Side-chain preferences of a nanobody modelled against the sulfurtransferase TusA

The starting design was a nanobody of 117 residues that sat across a helix and the adjoining strand of its target, the sulfurtransferase TusA from Rhodobacterales. All structures and binding outcomes described here were computed, and none was measured.

Target sequence: MKDIVDARGLMCPLPVLKLGKVMRGVPVGTVVTLWADDPIAVIDIPHFCVEAGHRLVSQTDDGAHQIYVIERVTK

Starting design: QLQLVESGGGLVQAGGSLRLSCTASGSVYDMGWFRQGPGKEREFVASIGWISGRAAYVDSVKGRFTISRDNAKNTLYLQMNSLKSEDTAVYYCAAHSGSNRDGGLHWGKGTRVTVSS

Co-folded model of the target and the binder:
């Protein structure tokens, strides 16, 4: 999987908006990786996934930025 | 200054249960739980929205963990059931205060959970 949505340097709500645009354009079942570094994104992205019906597979921080693995799920 | 104090960690056998608490010293909005296992990066566990009250979970804990909050006590909870050795970590409480300092997100000092096989 090479689909990385790079939202580093963006402050909320921009990472959520960028992710949302990408997720609307991919087939159901697609797994997307998002990069972000706004501290608030660690709470905002999980809530977006719940509201949009996406599965949050993982969310980690490797010391450089946050890494979210998200699957578009049927709805 | 906002303080977050976690409690309820301890040693538990696999398959067992623990309930974590996090009490905030002042006004908070969205809150969540994170964890860091030995030699691992800090990872998201669960969060709960202040307005909606909706919970979000990382996939690996769905059906086993339940996040909740008691606004009267200004306290966040994490009920952890069917614990596995992989759940061993220091669990951190985080909360958004609405302040611009530190991005508006505050962290507790953590409570240790050890799941033995």
């Amino acid at each position: 999987m090479k689909d990385i949505v790079d939202a580093r340097g963006l402050m909320c709500p921009l990472p959520v908006l960028k992710l949302g645009k990408v997720m609307r354009g991919v087939p159901v079942g697609t797994v997307v990786t998002l990069w972000a570094d706004d501290p608030i994104a660690v709470i905002d992205i999980p809530h977006f996934c719940v509201e949009a019906g996406h599965r949050l597979v993982s969310q980690t921080d490797d010391g450089a930025h946050q890494i979210y693995v998200i699957e578009r799920v049927t709805k | 200054q906002l303080q977050l104090v976690e409690s309820g960690g301890g040693l538990v056998q696999a398959g067992g249960s623990l309930r974590l608490s996090c009490t905030a010293s002042g006004s908070v909005y969205d809150m969540g739980w994170f964890r860091q296992g030995p030699g691992k990066e800090r990872e998201f566990v669960a969060s709960i929205g202040w307005i909606s009250g909706r919970a979000a979970y990382v996939d690996s804990v769905k059906g086993r963990f339940t996040i909740s909050r008691d606004n009267a006590k200004n306290t966040l909870y994490l009920q952890m059931n069917s614990l596995k050795s992989e759940d061993t970590a220091v669990y951190y409480c985080a909360a958004h205060s609405g302040s611009n300092r530190d991005g508006g997100l505050h962290w507790g000092k953590g409570t240790r959970v050890t799941v033995s096989s």

Numbering is sequential along each chain and follows no antibody scheme. Along the target strand, binder R42, F44 and D59 made backbone hydrogen bonds with target D61, Q59 and L56, respectively. Binder D59 also formed a salt bridge with target R55, and binder E41 lay against target D61 and D62. Along the helix, binder H96 rested on target I40, binder F34 on target V42, binder D30 and L105 on target I43, and binder F44 and A56 on target P46. Binder S47 hydrogen-bonded to target H47 and binder R54 paired with target E51, while binder D30 sat near the like charge of target D44. Each round compared a variant with the working design, the best up to that point.

1. When H96R was put into the binder, predicted affinity for the target rose sharply. Like the histidine, the arginine lay against target I40, and binder R101 came into contact with target M11. A positive side chain may have suited the neighbourhood of target D44, but no salt bridge to it appeared, and the contacts did not fully explain so large a gain. H96R entered the working design.

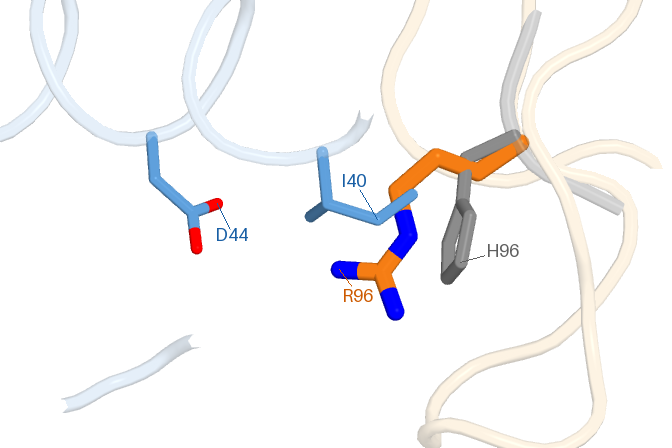
Binder change H96R beside target I40 and D44, with the old side chain in gray, the new one in orange and target residues in blue. Throughout, dashed lines are the polar contacts of just the one model drawn; some don't hold up in repeat predictions, and the text doesn't count them.

2. In predicted binding, the G49R variant was improved. Glycine had only grazed target H47, whereas arginine lay against that residue and formed a salt bridge with target D44. Binder A56 also reached target H47 and binder L105 reached target V42, although binder R101 left target M11. The long, positive side chain probably filled vacant space beside the helix while complementing its charge. G49R was carried forward.

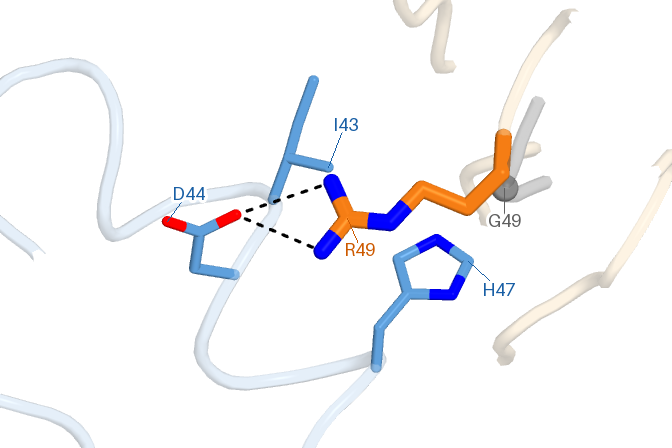
Binder change G49R with target I43, D44 and H47.

3. The complex with the binder bearing A56R and G103L was predicted to be far looser than with the working design. Binder A56 had fitted against target P46 and H47, and binder G103 had lightly brushed target P39. The variant could not be placed reliably, so its contacts were unknown. Either larger side chain might have crowded the helix, and neither was kept.

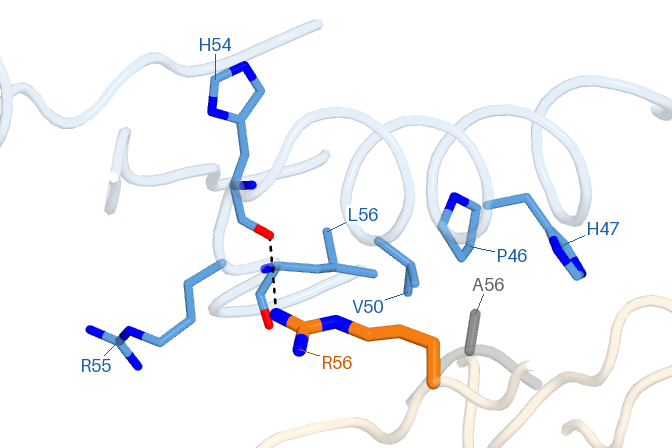
Binder change A56R with target P46, H47, V50, H54, R55 and L56.

4. The variant with D30V and A56Y was set against the working design, and its computed binding was far inferior. Binder D30 had rested on target I43, and binder A56 on target P46 and H47, but again no dependable arrangement emerged for the variant. Position 56 had been enlarged both here and in round 3, which suggested limited room there, although the accompanying changes could also have been responsible. The pair was discarded.

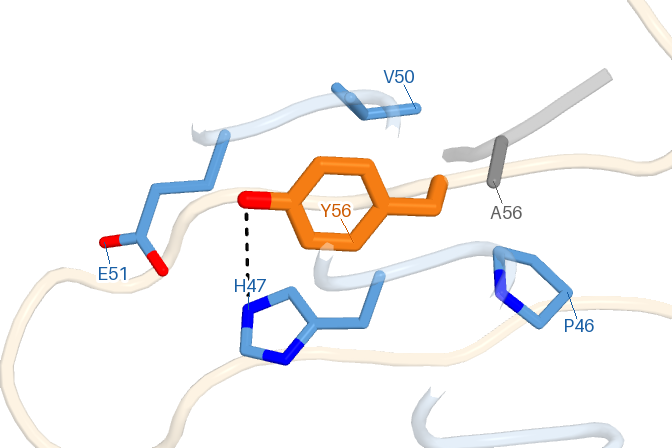
Binder change A56Y with target P46, H47, V50 and E51.

5. Together, R54Q and D102R made the nanobody bind the target better in the prediction. Binder R54 had by now only marginal contact with target H47, V50 and E51, whereas the shorter, neutral glutamine hydrogen-bonded to that histidine and lay against the valine. Binder position 102 had no lasting target contact in either form. Elsewhere, binder R96 gained a salt bridge with target D44, and binder L105 exchanged target V42 for P39. A better fit at 54 or the removal of a negative charge at 102 could each have helped against this acidic surface. Both changes were carried forward.

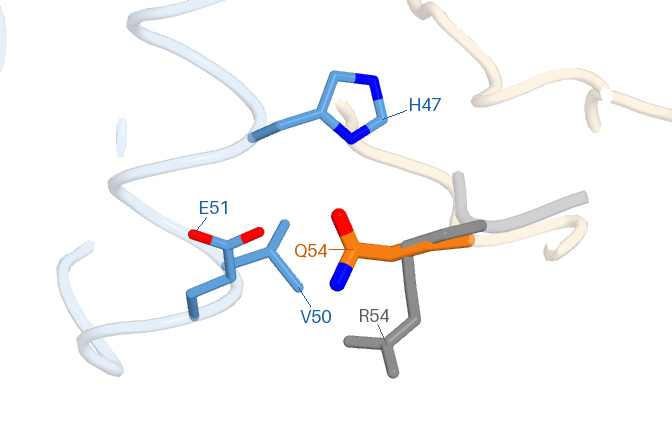
Binder change R54Q with target H47, V50 and E51.

6. After L105Y, the binder showed approximate parity with the working design in predicted affinity. Leucine had covered target P39 and I40, and the larger tyrosine extended this to target V42 and I43. Binder S47 also settled against target I43, and binder Q54 against target H47. The broader contact brought no evident benefit, perhaps because leucine already buried the useful part of this hydrophobic patch. Leucine was retained.

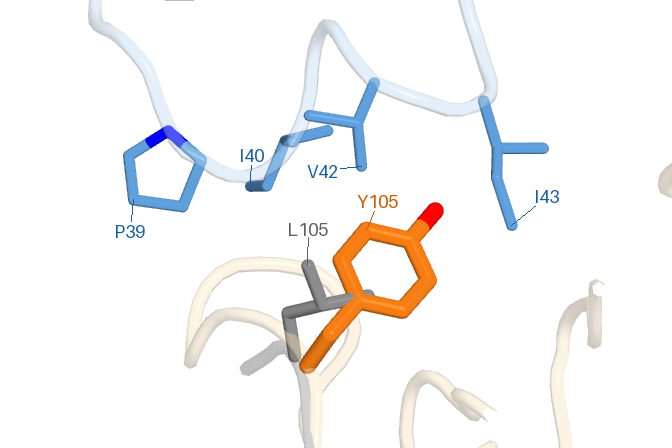
Binder change L105Y with target P39, I40, V42 and I43.

7. When I48R and R102S were introduced, modelled affinity held roughly level. Binder residue 48 only skimmed target H47 before and after, and residue 102 still had no steady partner. Binder R96 traded its salt bridge with target D44 for contact with target I43, while binder Q54 leaned on target H47 and binder R101 on target C12. These shifts may have been minor or may have offset one another. Neither change was adopted.

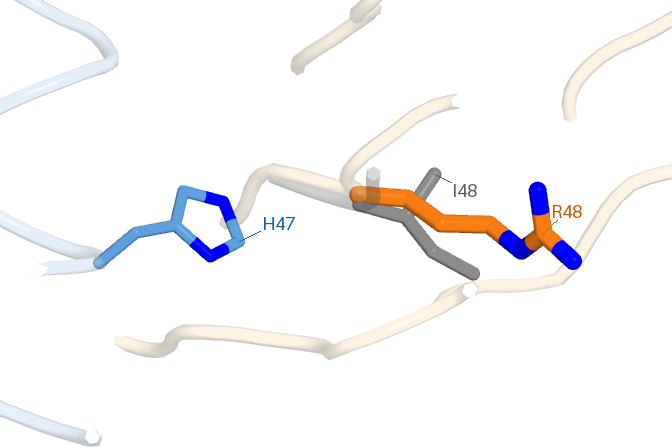
Binder change I48R with target H47.

8. In terms of computed binding, the I48Q variant was essentially unchanged. Glutamine, like isoleucine, scarcely reached target H47, although binder L105 gained contact with target I43. Hydrophobic, charged and neutral polar side chains had now performed similarly at binder position 48, consistent with a peripheral role. The working design kept isoleucine.

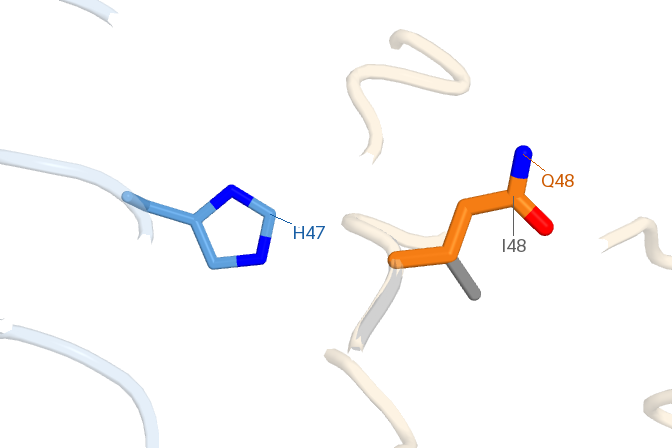
Binder change I48Q with target H47.

9. The complex formed by the target and the binder bearing D30I and Q54N was expected to be much looser than with the working design. Binder I30 lay against target I43 and H47, and the clash of charge with target D44 was gone. Binder N54 kept the hydrogen bond to target H47 but lost target V50, which binder A56 now touched. Binder R49 moved its salt bridge from target D44 to E51, and binder R42 lost its backbone hydrogen bond to target D61. Such scattered differences suggested that the nanobody had shifted on the target, though neither change could be singled out. Both were rejected.

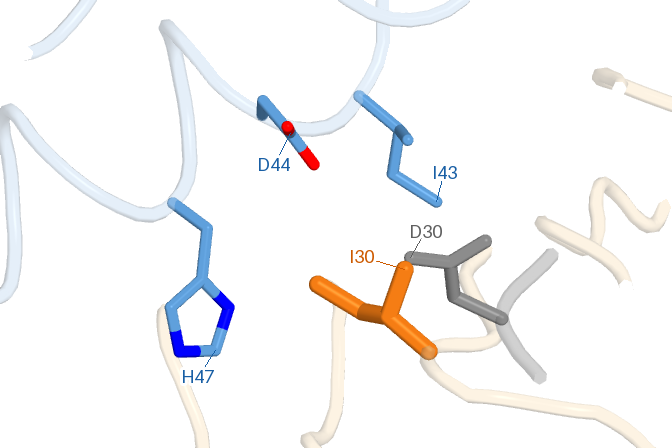
Binder change D30I with target I43, D44 and H47.

10. Compared with the working design, the S47L variant was far inferior in predicted binding. The binder's serine had hydrogen-bonded to target H47, whereas leucine, lacking a hydroxyl, pressed against target I43 and P46. Binder R96 and L105 gained contact with target I43, but binder R49 lost its salt bridge with target D44 and binder A56 lost target H47. The site appeared to favor a small polar residue, with added bulk disturbing its neighbours. Serine stayed.

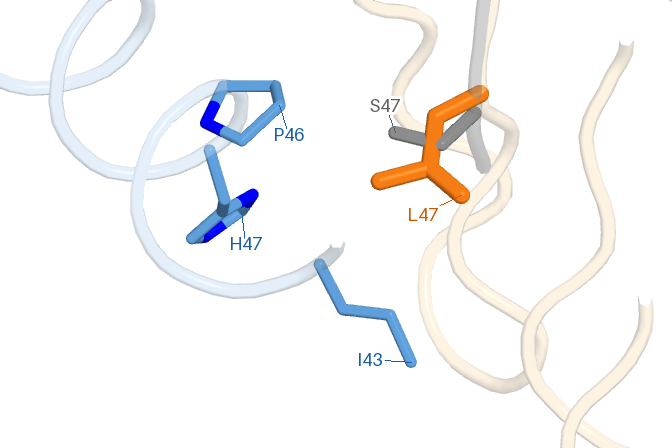
Binder change S47L with target I43, P46 and H47.

11. R49K made no appreciable difference to how well the nanobody was predicted to bind. Lysine preserved the contact with target H47 but not the salt bridge with target D44. That particular bridge therefore seemed dispensable, at least while a long, positive side chain remained and binder R96 still paired with the same aspartate. The working design kept arginine.

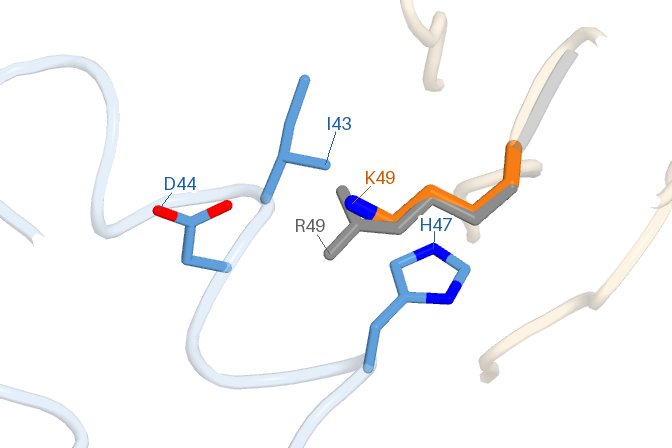
Binder change R49K with target I43, D44 and H47.

12. After R102S alone, the binder's expected affinity was on a par with that of the working design. Neither side chain engaged the target persistently, and the only new contact was between binder L105 and target V42. The gain in round 5 thus seemed not to require arginine at 102, although removal of the original aspartate might still have mattered. The change was not adopted.

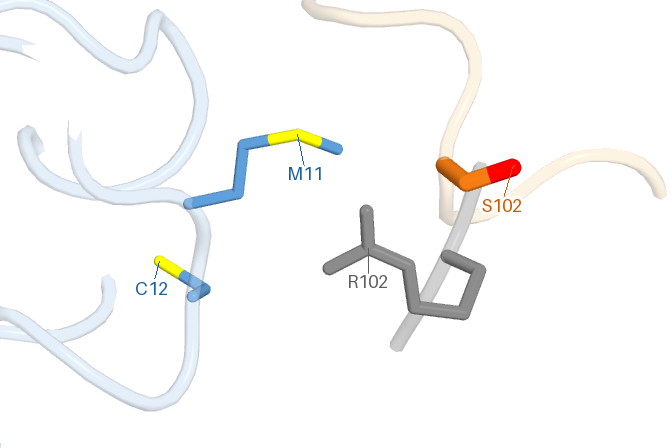
Binder change R102S with target M11 and C12.

13. When I48L and L105D were put into the binder, predicted affinity fell steeply. Binder residue 48 remained at the fringe of target H47. At binder position 105, leucine had covered target P39 and I40, but aspartate merely brushed the proline. New contacts of binder S47 with target I43 and binder Q54 with target H47 did not compensate. Given the earlier tolerance at 48, placing a carboxylate beside a hydrophobic patch was the likelier cause, though L105D was not tested alone. Both changes were dropped.

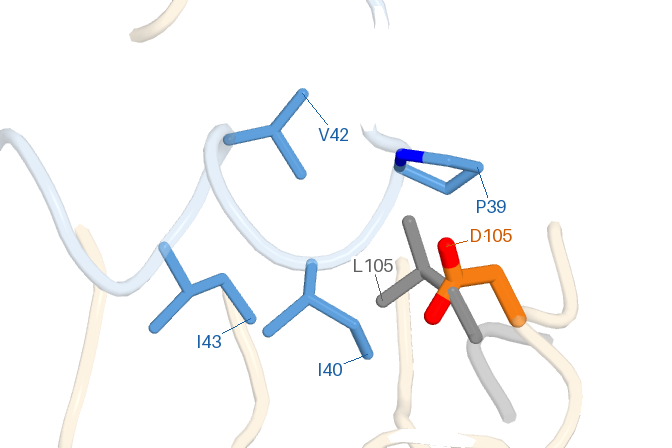
Binder change L105D with target P39, I40, V42 and I43.

14. In modelled binding, the Q54I variant was about the same as the working design. Isoleucine gave up the glutamine's hydrogen bond to target H47 and its close fit against target V50, touching both only lightly. Those interactions apparently contributed little, so round 5 may have owed more to the residues removed than to those introduced. Glutamine was retained.

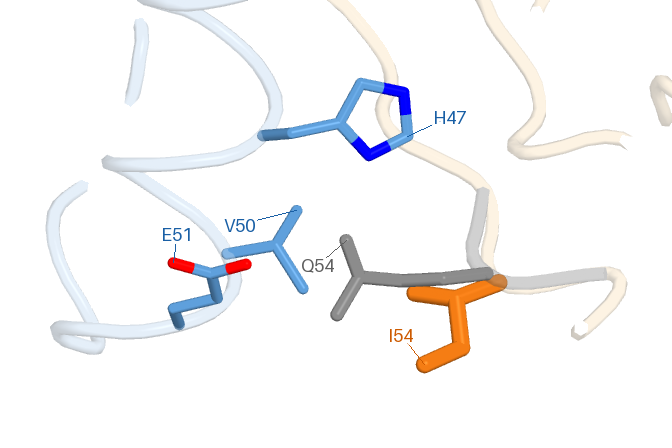
Binder change Q54I with target H47, V50 and E51.

15. With R49D and R102S in the binder, the complex was predicted to be looser than with the working design. Binder D49 still lay against target H47, and residue 102 remained without a stable contact, but the salt bridges to target D44 from binder positions 49 and 96 both disappeared. Binder D30 was no longer close to that aspartate either. Since R102S alone had been neutral, the loss pointed to R49D. Lysine had been tolerated at 49, so repulsion between the new carboxylate and target D44 was a plausible reason. The variant was set aside.

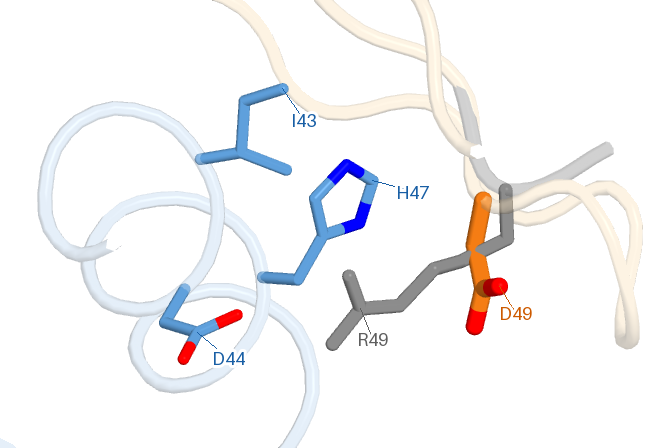
Binder change R49D with target I43, D44 and H47.

16. The variant with A55V and R102N was set against the working design, and its computed binding was practically indistinguishable. Valine, like alanine, made only glancing contact with target H47 and V50, and asparagine at binder position 102 found no regular partner. Both side chains seemed to lie outside the core of the interface, and neither change was kept.

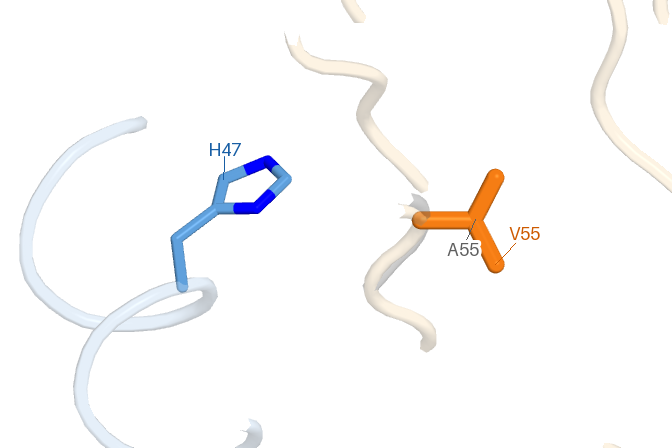
Binder change A55V with target H47.

The best design overall was that of round 5, which carried G49R, R54Q, H96R and D102R. Its predicted binding was far better than that of the starting design, and its interface was modelled with confidence.

Final design: QLQLVESGGGLVQAGGSLRLSCTASGSVYDMGWFRQGPGKEREFVASIRWISGQAAYVDSVKGRFTISRDNAKNTLYLQMNSLKSEDTAVYYCAARSGSNRRGGLHWGKGTRVTVSS

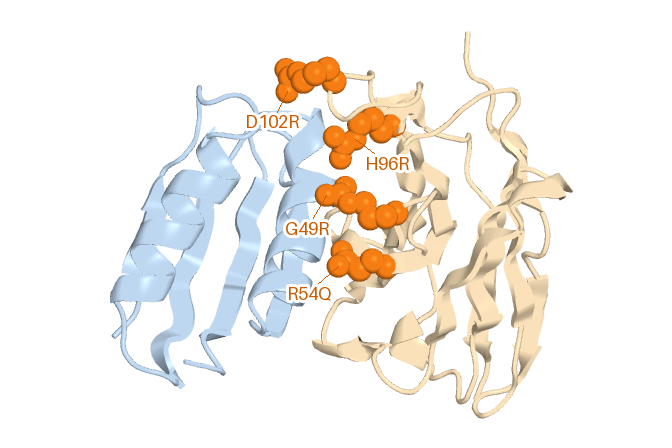
The whole final complex, with the target in pale blue, the binder in pale orange and the side chains that differ from the start as orange spheres.

Taken together, the predictions favored a binder that met target D44 with positive charge, supplied in the final design by binder R49, R96 and R101. Lysine served about as well at 49, whereas aspartate was unfavorable. They also favored a small hydrogen-bonding residue at binder position 47, facing target H47, and leucine or tyrosine at binder position 105, over target P39 and I40. The final interface further rested on binder F34 and F44 against the helix, the backbone bonds of binder R42, F44 and D59 along the strand, and the salt bridge from binder D59 to target R55, although these positions were never varied.

Binder positions 48, 55 and 102 tolerated substitution, and 54 accepted glutamine or isoleucine. The clearest things to avoid were hydrophobic bulk at 47 and negative charge at 49. Large residues at 56, hydrophobic replacements at 30 and aspartate at 105 all accompanied large predicted losses, but each appeared only alongside another change, so those cautions remained less certain.